# Glutamate 5-kinase and a nanobody: working through the mutations

The target is glutamate 5-kinase from Bradyrhizobium, possibly a single domain of it.

Target sequence: MLAEDLQGDIAELLDDPDYGRKVVLRREVPGTYDETTGATAPATQLSNTTRGLLLGYRDSLVDGTLIKRGDRKCILRVKGMTMSPQETDLLDVFDKTGKVITDTYTVVSFKTGELGGVPYLYTLQVRK

Starting nanobody, numbered straight along the chain: QVQLVESGGGLVQPGGSLRLSCVASGFTPETLVANWFRQAPGKEREFVAGVIPIIDITYYADSVKGRFTVSRDDAKNTVYLQMNSLKPEDTGVYYCKRTFRGTRITLWGQGTQVTVSS

The two are predicted to dock like this:
């Protein structure tokens, strides 16, 4: 089993609109200070568009510290991504048309599924 | 030819329990995803619960969380739905939908009736 095979299986699942939604993972990157000019460059934004499936946590896992009421689990399609998730990244979730953002979440934590150091799955804990 | 057969439905009182089974007949590849749906008379079919075996994740509609549990027995090629604390609003025909890995074939069962009434 190669990581690319698992990436393909997850992509097949999440590309189906019955399961997946368009999502954008994004992060603001602060501009760097230039000592020569005394100026700081404008901030830029790193982003990836992919597909995601949002799931609820089981009530038995909700403890008010690590997992709070309203937290969601989001499984991401890794195939085609150039960005790895980080805490405090933003996740925009779109409607079925892929044109309207219905929710924006903050990434609280994440797990990476890997084979041979190659990611095939990101699982995010996200919070409004 | 592969078919999905649901069983385990029936008449039960509120607060009771039922376990539904979804057996795949014939040769099938591994299951990529399996879902349970239900449809009450006069209503649209709605998602109930699902499992994605390759990443070992189960997920549930809000209306059934804490009461229903999805499980599987791969040796028997069977997916289960354990339904506890049943309510009259759980009444309907329950359908199994399975997508099989590698072939990307998706199948629906014929359904099994669940009736919850006093």
């Amino acid at each position: 089993m190669l990581a690319e095979d698992l990436q393909g299986d997850i992509a097949e699942l999440l590309d189906d609109p019955d399961y997946g939604r368009k999502v954008v993972l994004r992060r603001e990157v602060p501009g760097t200070y230039d000592e020569t000019t005394g100026a700081t460059a404008p901030a830029t934004q790193l982003s990836n568009t992919t597909r995601g499936l949002l799931l609820g946590y089981r009530d038995s896992l909700v403890d008010g510290t690590l997992i709070k009421r309203g937290d969601r689990k989001c499984i991401l399609r890794v195939k085609g991504m150039t960005m790895s998730p980080q805490e405090t990244d933003l996740l925009d979730v779109f409607d079925k048309t892929g044109k309207v953002i219905t929710d924006t979440y903050t990434v609280v934590s994440f797990k990476t599924g890997e084979l041979g150091g190659v990611p095939y799955l990101y699982t995010l804990q996200v919070r409004k | 030819q592969v078919q999905l057969v649901e069983s385990g439905g029936g008449l039960v009182q509120p607060g009771g329990s039922l376990r539904l089974s979804c057996v795949a007949s014939g040769f099938t590849p591994e299951t990529l995803v399996a879902n349970w749906f239900r449809q009450a008379p006069g209503k649209e079919r709605e998602f109930v619960a699902g499992v994605i075996p390759i990443i070992d994740i189960t997920y549930y509609a809000d209306s059934v969380k804490g009461r229903f549990t999805v499980s599987r027995d791969d040796a028997k090629n069977t997916v289960y739905l354990q339904m506890n604390s049943l309510k009259p609003e759980d009444t309907g025909v329950y359908y199994c939908k399975r997508t099989f890995r590698g072939t990307r074939i998706t199948l629906w069962g014929q359904g099994t009736q669940v009736t919850v009434s006093s």

Every structure and every outcome here is computed by a model, not measured, so whether any of these designs really binds is unknown.

## Trial 1: E30S + D56N

We are deciding which designs to keep. Should the E30S + D56N variant be expected to bind the target worse than the starting nanobody, our first working design? E30 sits in CDR1 and D56 in CDR2, and neither has a steady contact with the target.

No, it is predicted to bind better, so both mutations are carried forward. S30 and N56 make no steady contact either, so the contacts don't explain the gain. Each mutation removes a negative charge, and the target's surface here is rich in acids (D9, E12, D16, D18), so weaker long-range repulsion is a possible reason.

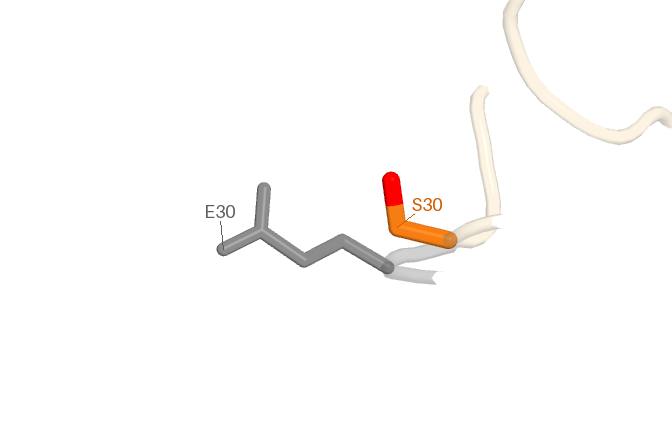
E30S, with the old side chain in gray and the new one in orange; no target residue is close enough to be drawn. In every panel, a dashed line is a polar contact in that particular model; the discussion ignores those that don't recur across predictions.

## Trial 2: T99K + I105L

Is T99K + I105L likely to strengthen predicted binding? Both positions are in CDR3. T99 only grazes the target's Y19, and I105 has no steady contact.

Yes, very likely: the predicted gain is large, and this becomes the working design. K99 now lies against D16 and Y19 and forms a salt bridge with D16. L105 still touches nothing steadily. The new charge pairing is the likeliest source of the gain, though the two mutations were not separated. It outweighs some losses, including the contacts R104 made with E12.

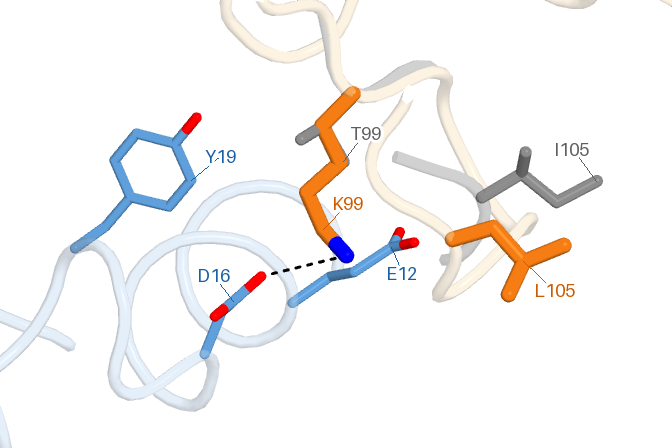
T99K and I105L, with target residues E12, D16 and Y19.

## Trial 3: T103V + R104L

How does T103V + R104L alter the way the binder is predicted to recognise the target? Both residues are in CDR3, and in the working design each makes only slight contact with the target's E12.

Predicted recognition is essentially unchanged, so the working design stays as it was. V103 still brushes E12, while L104 has no steady contact. Since R104 was giving little by this point, losing its charge probably costs little.

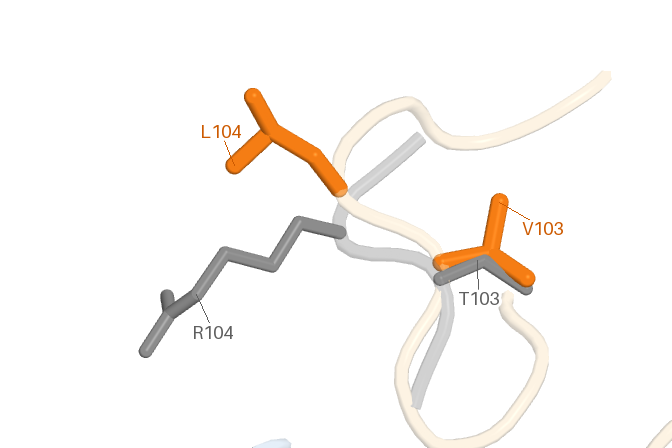
T103V and R104L; no target residue is close enough to be drawn.

## Trial 4: V33T + L105I

Does V33T + L105I raise, lower or preserve predicted binding? V33, in CDR1, nestles against the target's L13 and Y19. L105, in CDR3, has no steady contact.

It lowers it, by a wide margin, and the working design is kept. T33 gains a hydrogen bond to Y19 and still touches it, but contact with L13 is gone. I105 remains without a contact. A likely reason is that a more polar side chain suits oily L13 poorly, and the hydrogen bond doesn't make up for that.

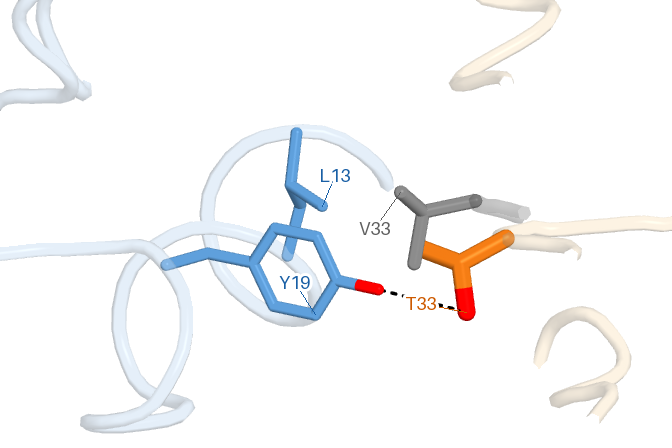
V33T, with target residues L13 and Y19.

## Trial 5: K97F + K99H

Does K97F + K99H render the binder less effective, by prediction, at binding the target? Both lysines are in CDR3. K97 forms a salt bridge with the target's D18, and K99 forms one with D16 while also resting on Y19.

Yes, far less effective, and neither mutation is kept. F97 merely grazes Y19, and H99 turns to E12, with a hydrogen bond and close contact. Both salt bridges are gone, which probably accounts for much of the predicted loss, though the trial can't say which lysine matters more.

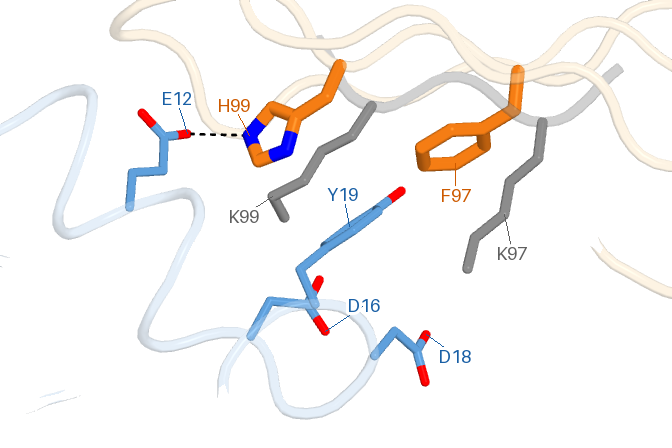
K97F and K99H, with target residues E12, D16, D18 and Y19.

## Trial 6: I54V + T106Q

Is the I54V + T106Q variant predicted to strengthen or weaken binding to the target? I54, in CDR2, lies against the target's D9. T106, in CDR3, has only a marginal contact with D16.

Neither: predicted binding stays about the same, and the working design does not change. V54 keeps just a light touch on D9 and L6. Q106 gains hydrogen bonds to D16 and Y19 and sits against D18 and Y19. Elsewhere, N35 loses its hydrogen bond to Y19, so the new polar contacts may simply be offset by losses.

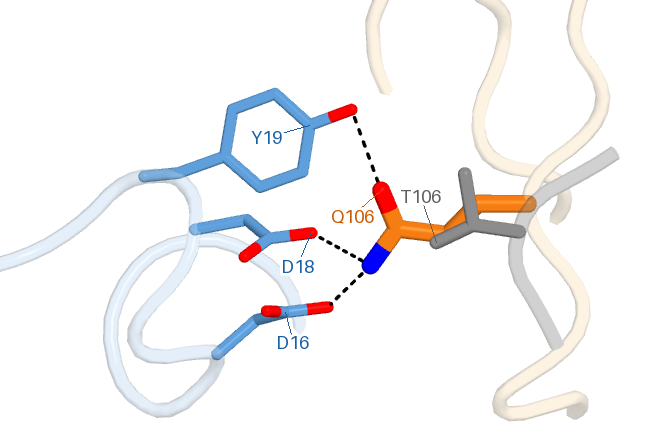
T106Q, with target residues D16, D18 and Y19.

## Trial 7: V33S + G102K

Should we expect the V33S + G102K variant to bind the target worse than the working design? V33 in CDR1 covers the target's L13 and Y19. G102 in CDR3 offers a hydrogen bond from its backbone to E12.

Yes, predicted binding is worse, and the mutations are dropped. S33 forms a hydrogen bond to Y19 but no longer reaches L13. K102 gains a salt bridge with D5 while the backbone bond to E12 disappears. Serine is small and polar, so the lost oily contact with L13 is a plausible cause, though G102K may contribute.

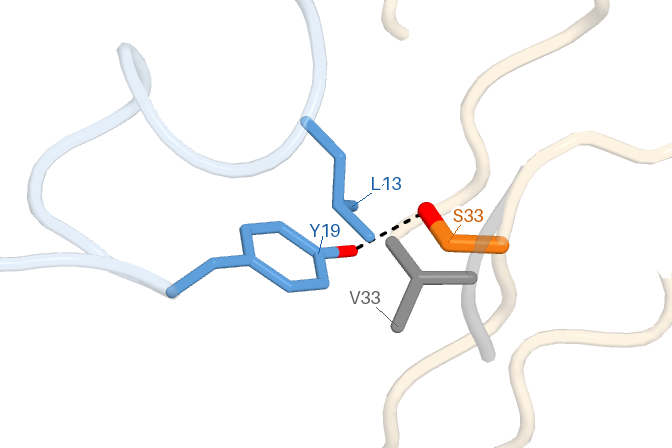
V33S, with target residues L13 and Y19.

## Trial 8: I52V + K97R

Is I52V + K97R likely to strengthen predicted binding? I52, in CDR2, sits on the target's L13. K97, in CDR3, holds D18 through a salt bridge.

No, it probably weakens it, so the working design stands. V52 keeps its contact with L13. R97 is still positively charged, but it contacts and hydrogen-bonds Y19 instead of pairing with D18. Losing that pairing may explain the drop: the charge is still there, but no longer matched to the acid.

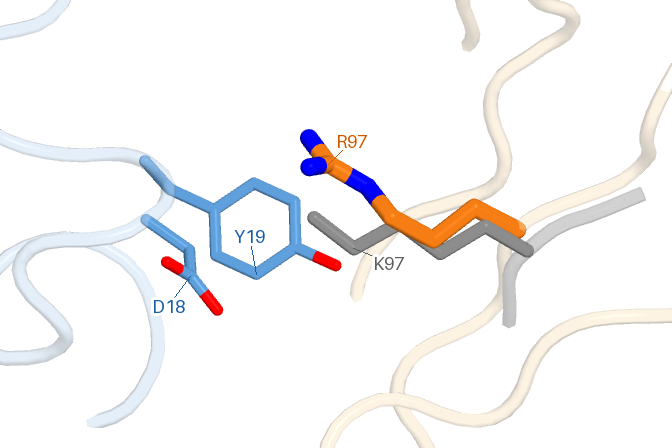
K97R, with target residues D18 and Y19.

## Trial 9: I55W + K97N

How does I55W + K97N alter predicted recognition of the target? I55, in CDR2, fits among the target's I10, I75 and L121. K97, in CDR3, pairs with D18.

Predicted recognition worsens greatly, and both mutations are set aside. W55 still touches the same three residues, while N97 barely meets Y19. Asparagine has no charge to pair with D18, a likely part of the loss. The much bulkier tryptophan may also disturb its surroundings, since I54 and R101 both lose contact with D9.

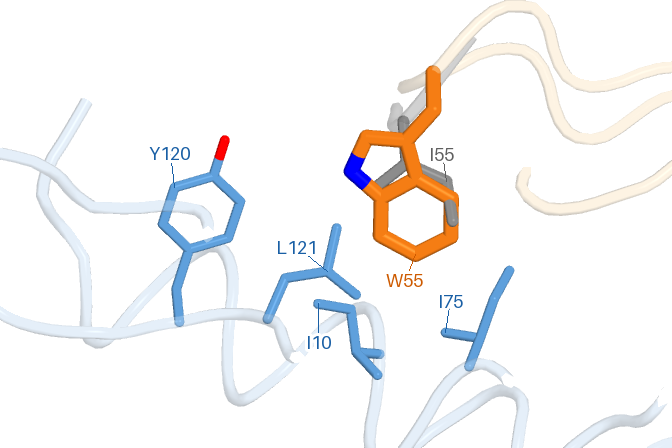
I55W, with target residues I10, I75, Y120 and L121.

## Trial 10: V33Y + N35F

Does V33Y + N35F raise, lower or preserve predicted binding? Both positions are in CDR1. V33 rests on the target's L13 and Y19, and N35 hydrogen-bonds to Y19.

It lowers it sharply, and the working design remains. Y33 keeps L13 but loses Y19, while F35 touches both without the hydrogen bond. K99 also swaps its salt bridge from D16 to E12. Two large aromatic rings replacing smaller side chains probably crowd this spot and disturb its neighbours.

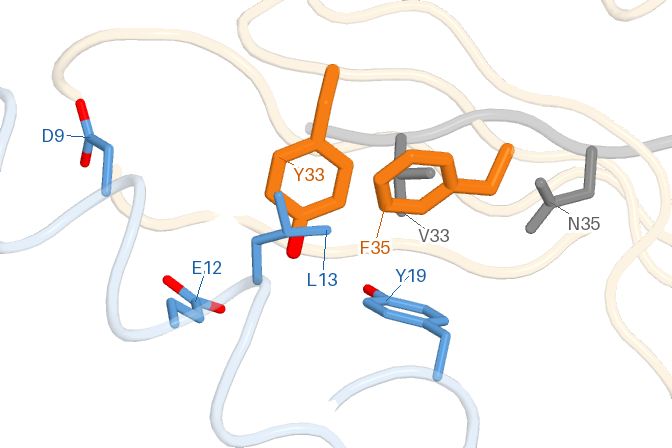
V33Y and N35F, with target residues D9, E12, L13 and Y19.

## Trial 11: T58L + Y59I

Does T58L + Y59I render the binder less effective in predicted binding? Both are in CDR2. T58 has no steady contact, and Y59 lies against the target's L55.

Yes, much less effective, so neither is carried forward. L58 still makes no steady contact, and I59 still touches L55. The contacts at these two positions therefore don't explain the size of the drop. The side chain of K65 does lose its hydrogen bond to the backbone of the target's Y57, which may be part of it.

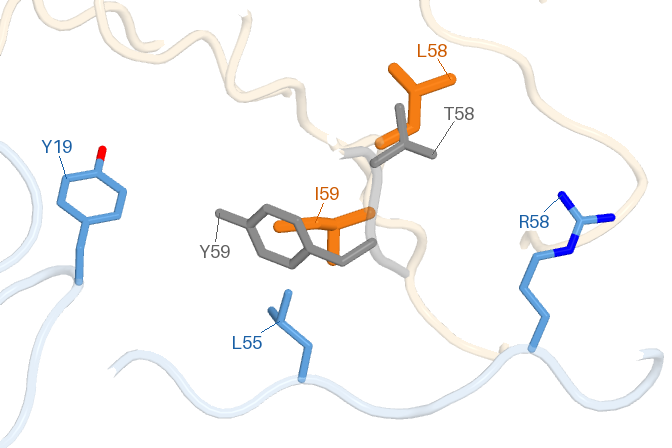
T58L and Y59I, with target residues Y19, L55 and R58.

## Trial 12: I52L + T58P

Is the I52L + T58P variant predicted to strengthen or weaken binding? I52 in CDR2 sits on the target's L13, and nearby T58 has no steady contact.

It is predicted to weaken it strongly, and the working design is retained. L52 abandons L13 for L53, and P58 touches nothing steadily. Leucine is as oily as isoleucine but differently shaped, so fit may matter here. Proline's rigidity could also disturb the loop, and the trial doesn't separate the two.

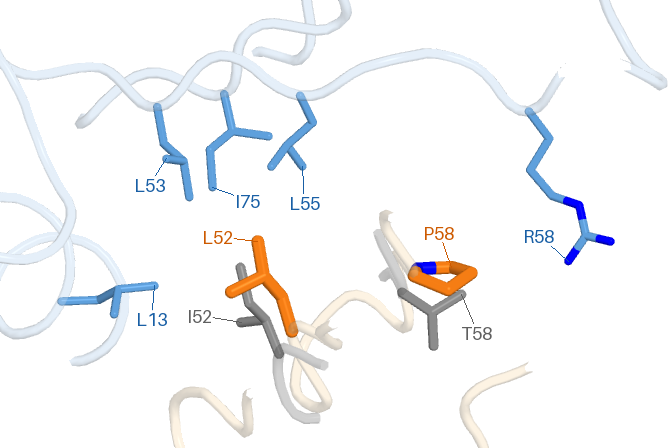
I52L and T58P, with target residues L13, L53, L55, R58 and I75.

## Trial 13: I55E + R101H

Should the I55E + R101H variant be expected to bind the target worse than the working design? I55, in CDR2, touches the target's I10, I75 and L121. R101, in CDR3, both touches D9 and forms a salt bridge with it.

Yes, far worse by prediction, and the mutations are discarded. E55 finds a salt bridge with K111 and keeps L121, but loses I10 and I75. H101 holds D9 by a hydrogen bond and contact. A charged side chain in an oily setting is a likely problem, with the lost arginine pairing perhaps adding to it.

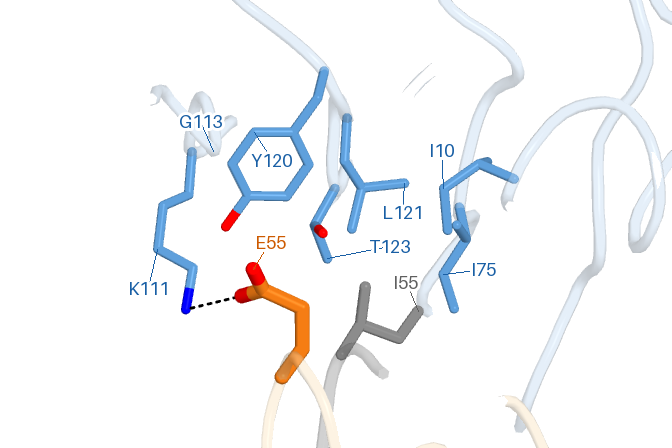
I55E, with target residues I10, I75, K111, G113, Y120, L121 and T123.

## Trial 14: Y59R + T106K

Is Y59R + T106K likely to strengthen predicted binding? Y59, in CDR2, lies on the target's L55. T106, in CDR3, only grazes D16.

No, it probably weakens it, and the working design stays. K106 gains salt bridges with D16 and D18, yet R59 has only faint contact with L55 and Y19. K99 also loses its close contact with D16. The new charge pairs evidently don't compensate in the model, perhaps because arginine suits oily L55 less well than tyrosine.

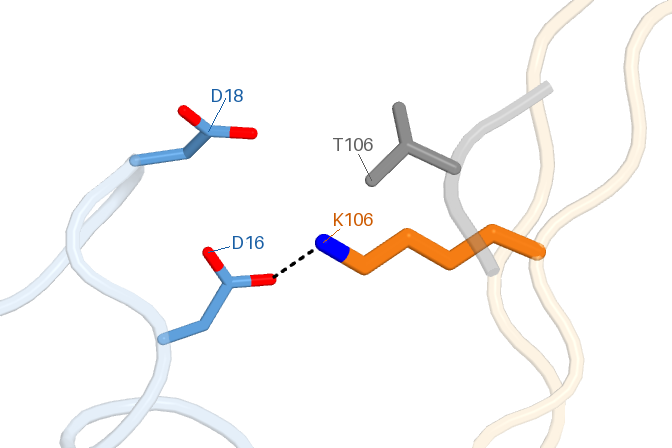
T106K, with target residues D16 and D18.

## Trial 15: V33Y + I57F

How does V33Y + I57F alter predicted recognition? V33, in CDR1, contacts the target's L13 and Y19. I57, in CDR2, lightly touches L55 and I75.

Predicted recognition worsens greatly, so neither mutation is kept. Y33 retains both contacts and adds a hydrogen bond to D16, and F57 settles on L55 and K73. But K99 loses its contact and salt bridge with D16. The larger tyrosine, now bonded to D16, may be displacing the lysine.

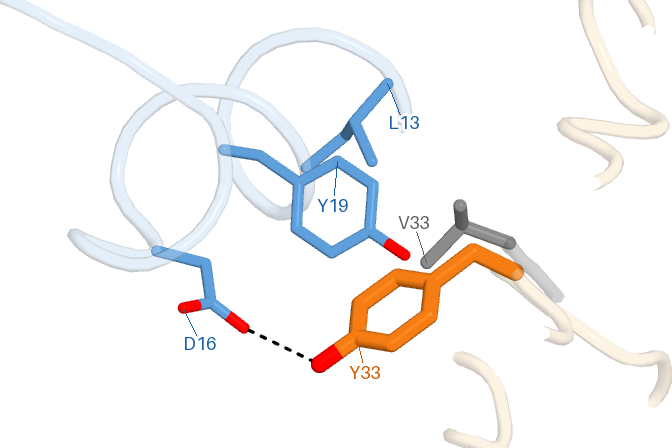
V33Y, with target residues L13, D16 and Y19.

## Trial 16: I52V + R101M

Does I52V + R101M raise, lower or preserve predicted binding? I52, in CDR2, sits on the target's L13, and R101, in CDR3, touches and pairs with D9.

It lowers it by a large amount, and the working design is unchanged. V52 keeps L13, but M101 hardly meets D9. Methionine carries no charge, so the missing salt bridge is the likelier reason, although the slightly smaller valine may also cost something.

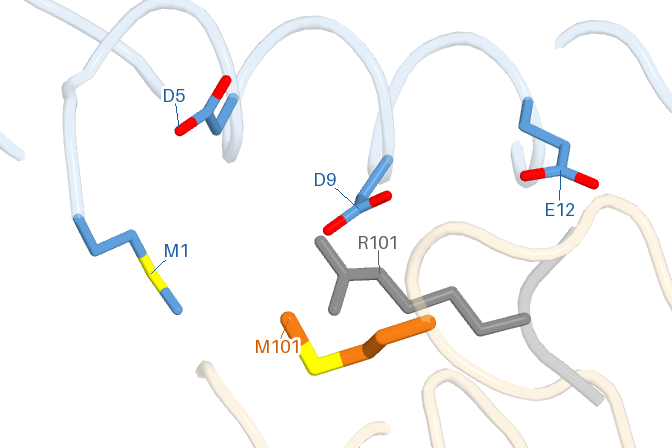
R101M, with target residues M1, D5, D9 and E12.

## Trial 17: L32H + R101Y

Does L32H + R101Y render the binder less effective in predicted binding? L32, in CDR1, lies against the target's D9, E12 and L13. R101, in CDR3, has its contact and salt bridge with D9.

Yes, far less effective, and both are rejected. H32 keeps all three contacts and adds a side-chain hydrogen bond to the backbone of D9. Y101 still touches D9 but cannot form the salt bridge, a likely cause of the loss. G102's backbone bond to E12 also disappears.

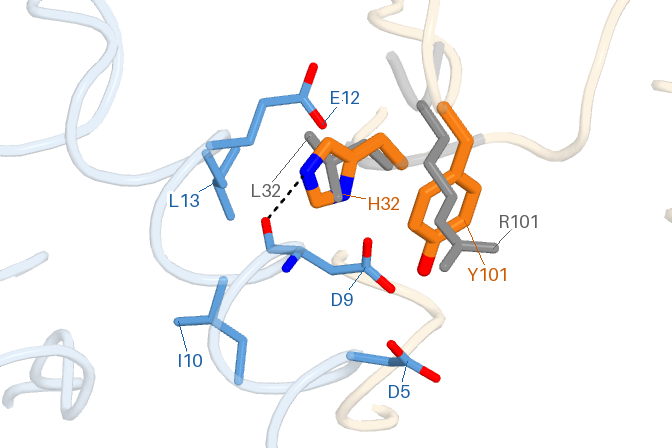
L32H and R101Y, with target residues D5, D9, I10, E12 and L13.

## Trial 18: Y59I + K99E

Is the Y59I + K99E variant predicted to strengthen or weaken binding? Y59, in CDR2, rests on the target's L55. K99, in CDR3, touches D16 and Y19 and pairs with D16.

It is predicted to weaken it severely, and the working design is kept. The model can't settle on a reliable placement for this variant, so no new contacts can be read. Swapping a positive charge for a negative one beside D16 would be expected to cause repulsion.

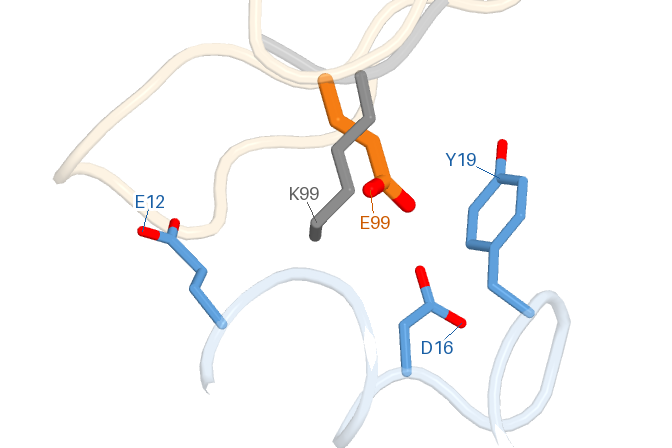
K99E, with target residues E12, D16 and Y19.

## The best design and what this target wants

The best design is the one from trial 2, carrying E30S, D56N, T99K and I105L. It is predicted to bind far better than the starting nanobody.

Best design: QVQLVESGGGLVQPGGSLRLSCVASGFTPSTLVANWFRQAPGKEREFVAGVIPIINITYYADSVKGRFTVSRDDAKNTVYLQMNSLKPEDTGVYYCKRKFRGTRLTLWGQGTQVTVSS

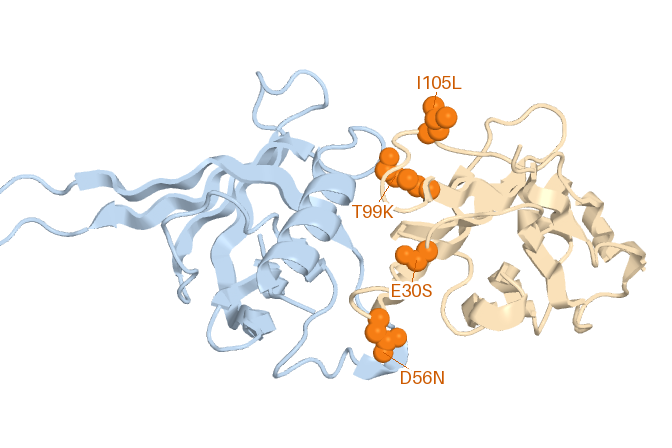
The whole complex, with the target pale blue, the binder pale orange and the side chains that differ from the start as orange spheres.

The predictions favor positive charge in CDR3, matched to particular acids on the target: K97 with D18, K99 with D16 and R101 with D9. Every replacement tried at these three positions came with a predicted loss, even K97R, which kept the charge but not the pairing. Each had a partner mutation, so the individual costs remain uncertain.

They also favor compact, oily side chains where CDR1 and CDR2 meet the target's oily patches: V33 on L13 and Y19, I52 on L13, and I55 among I10, I75 and L121. Polar or bulky substitutes at V33 and I55 did poorly, and even close relatives of I52 appeared only in weaker designs. Y59, on L55, is best left as tyrosine, though the contacts don't fully show why.

Extra polar contacts are no guarantee: T106Q and T106K both gained them without a predicted improvement. I54V, T103V and R104L look tolerated, at least in the pairs tried. What to avoid is negative charge facing the target's acids, and any trade of a well-matched contact for a merely new one.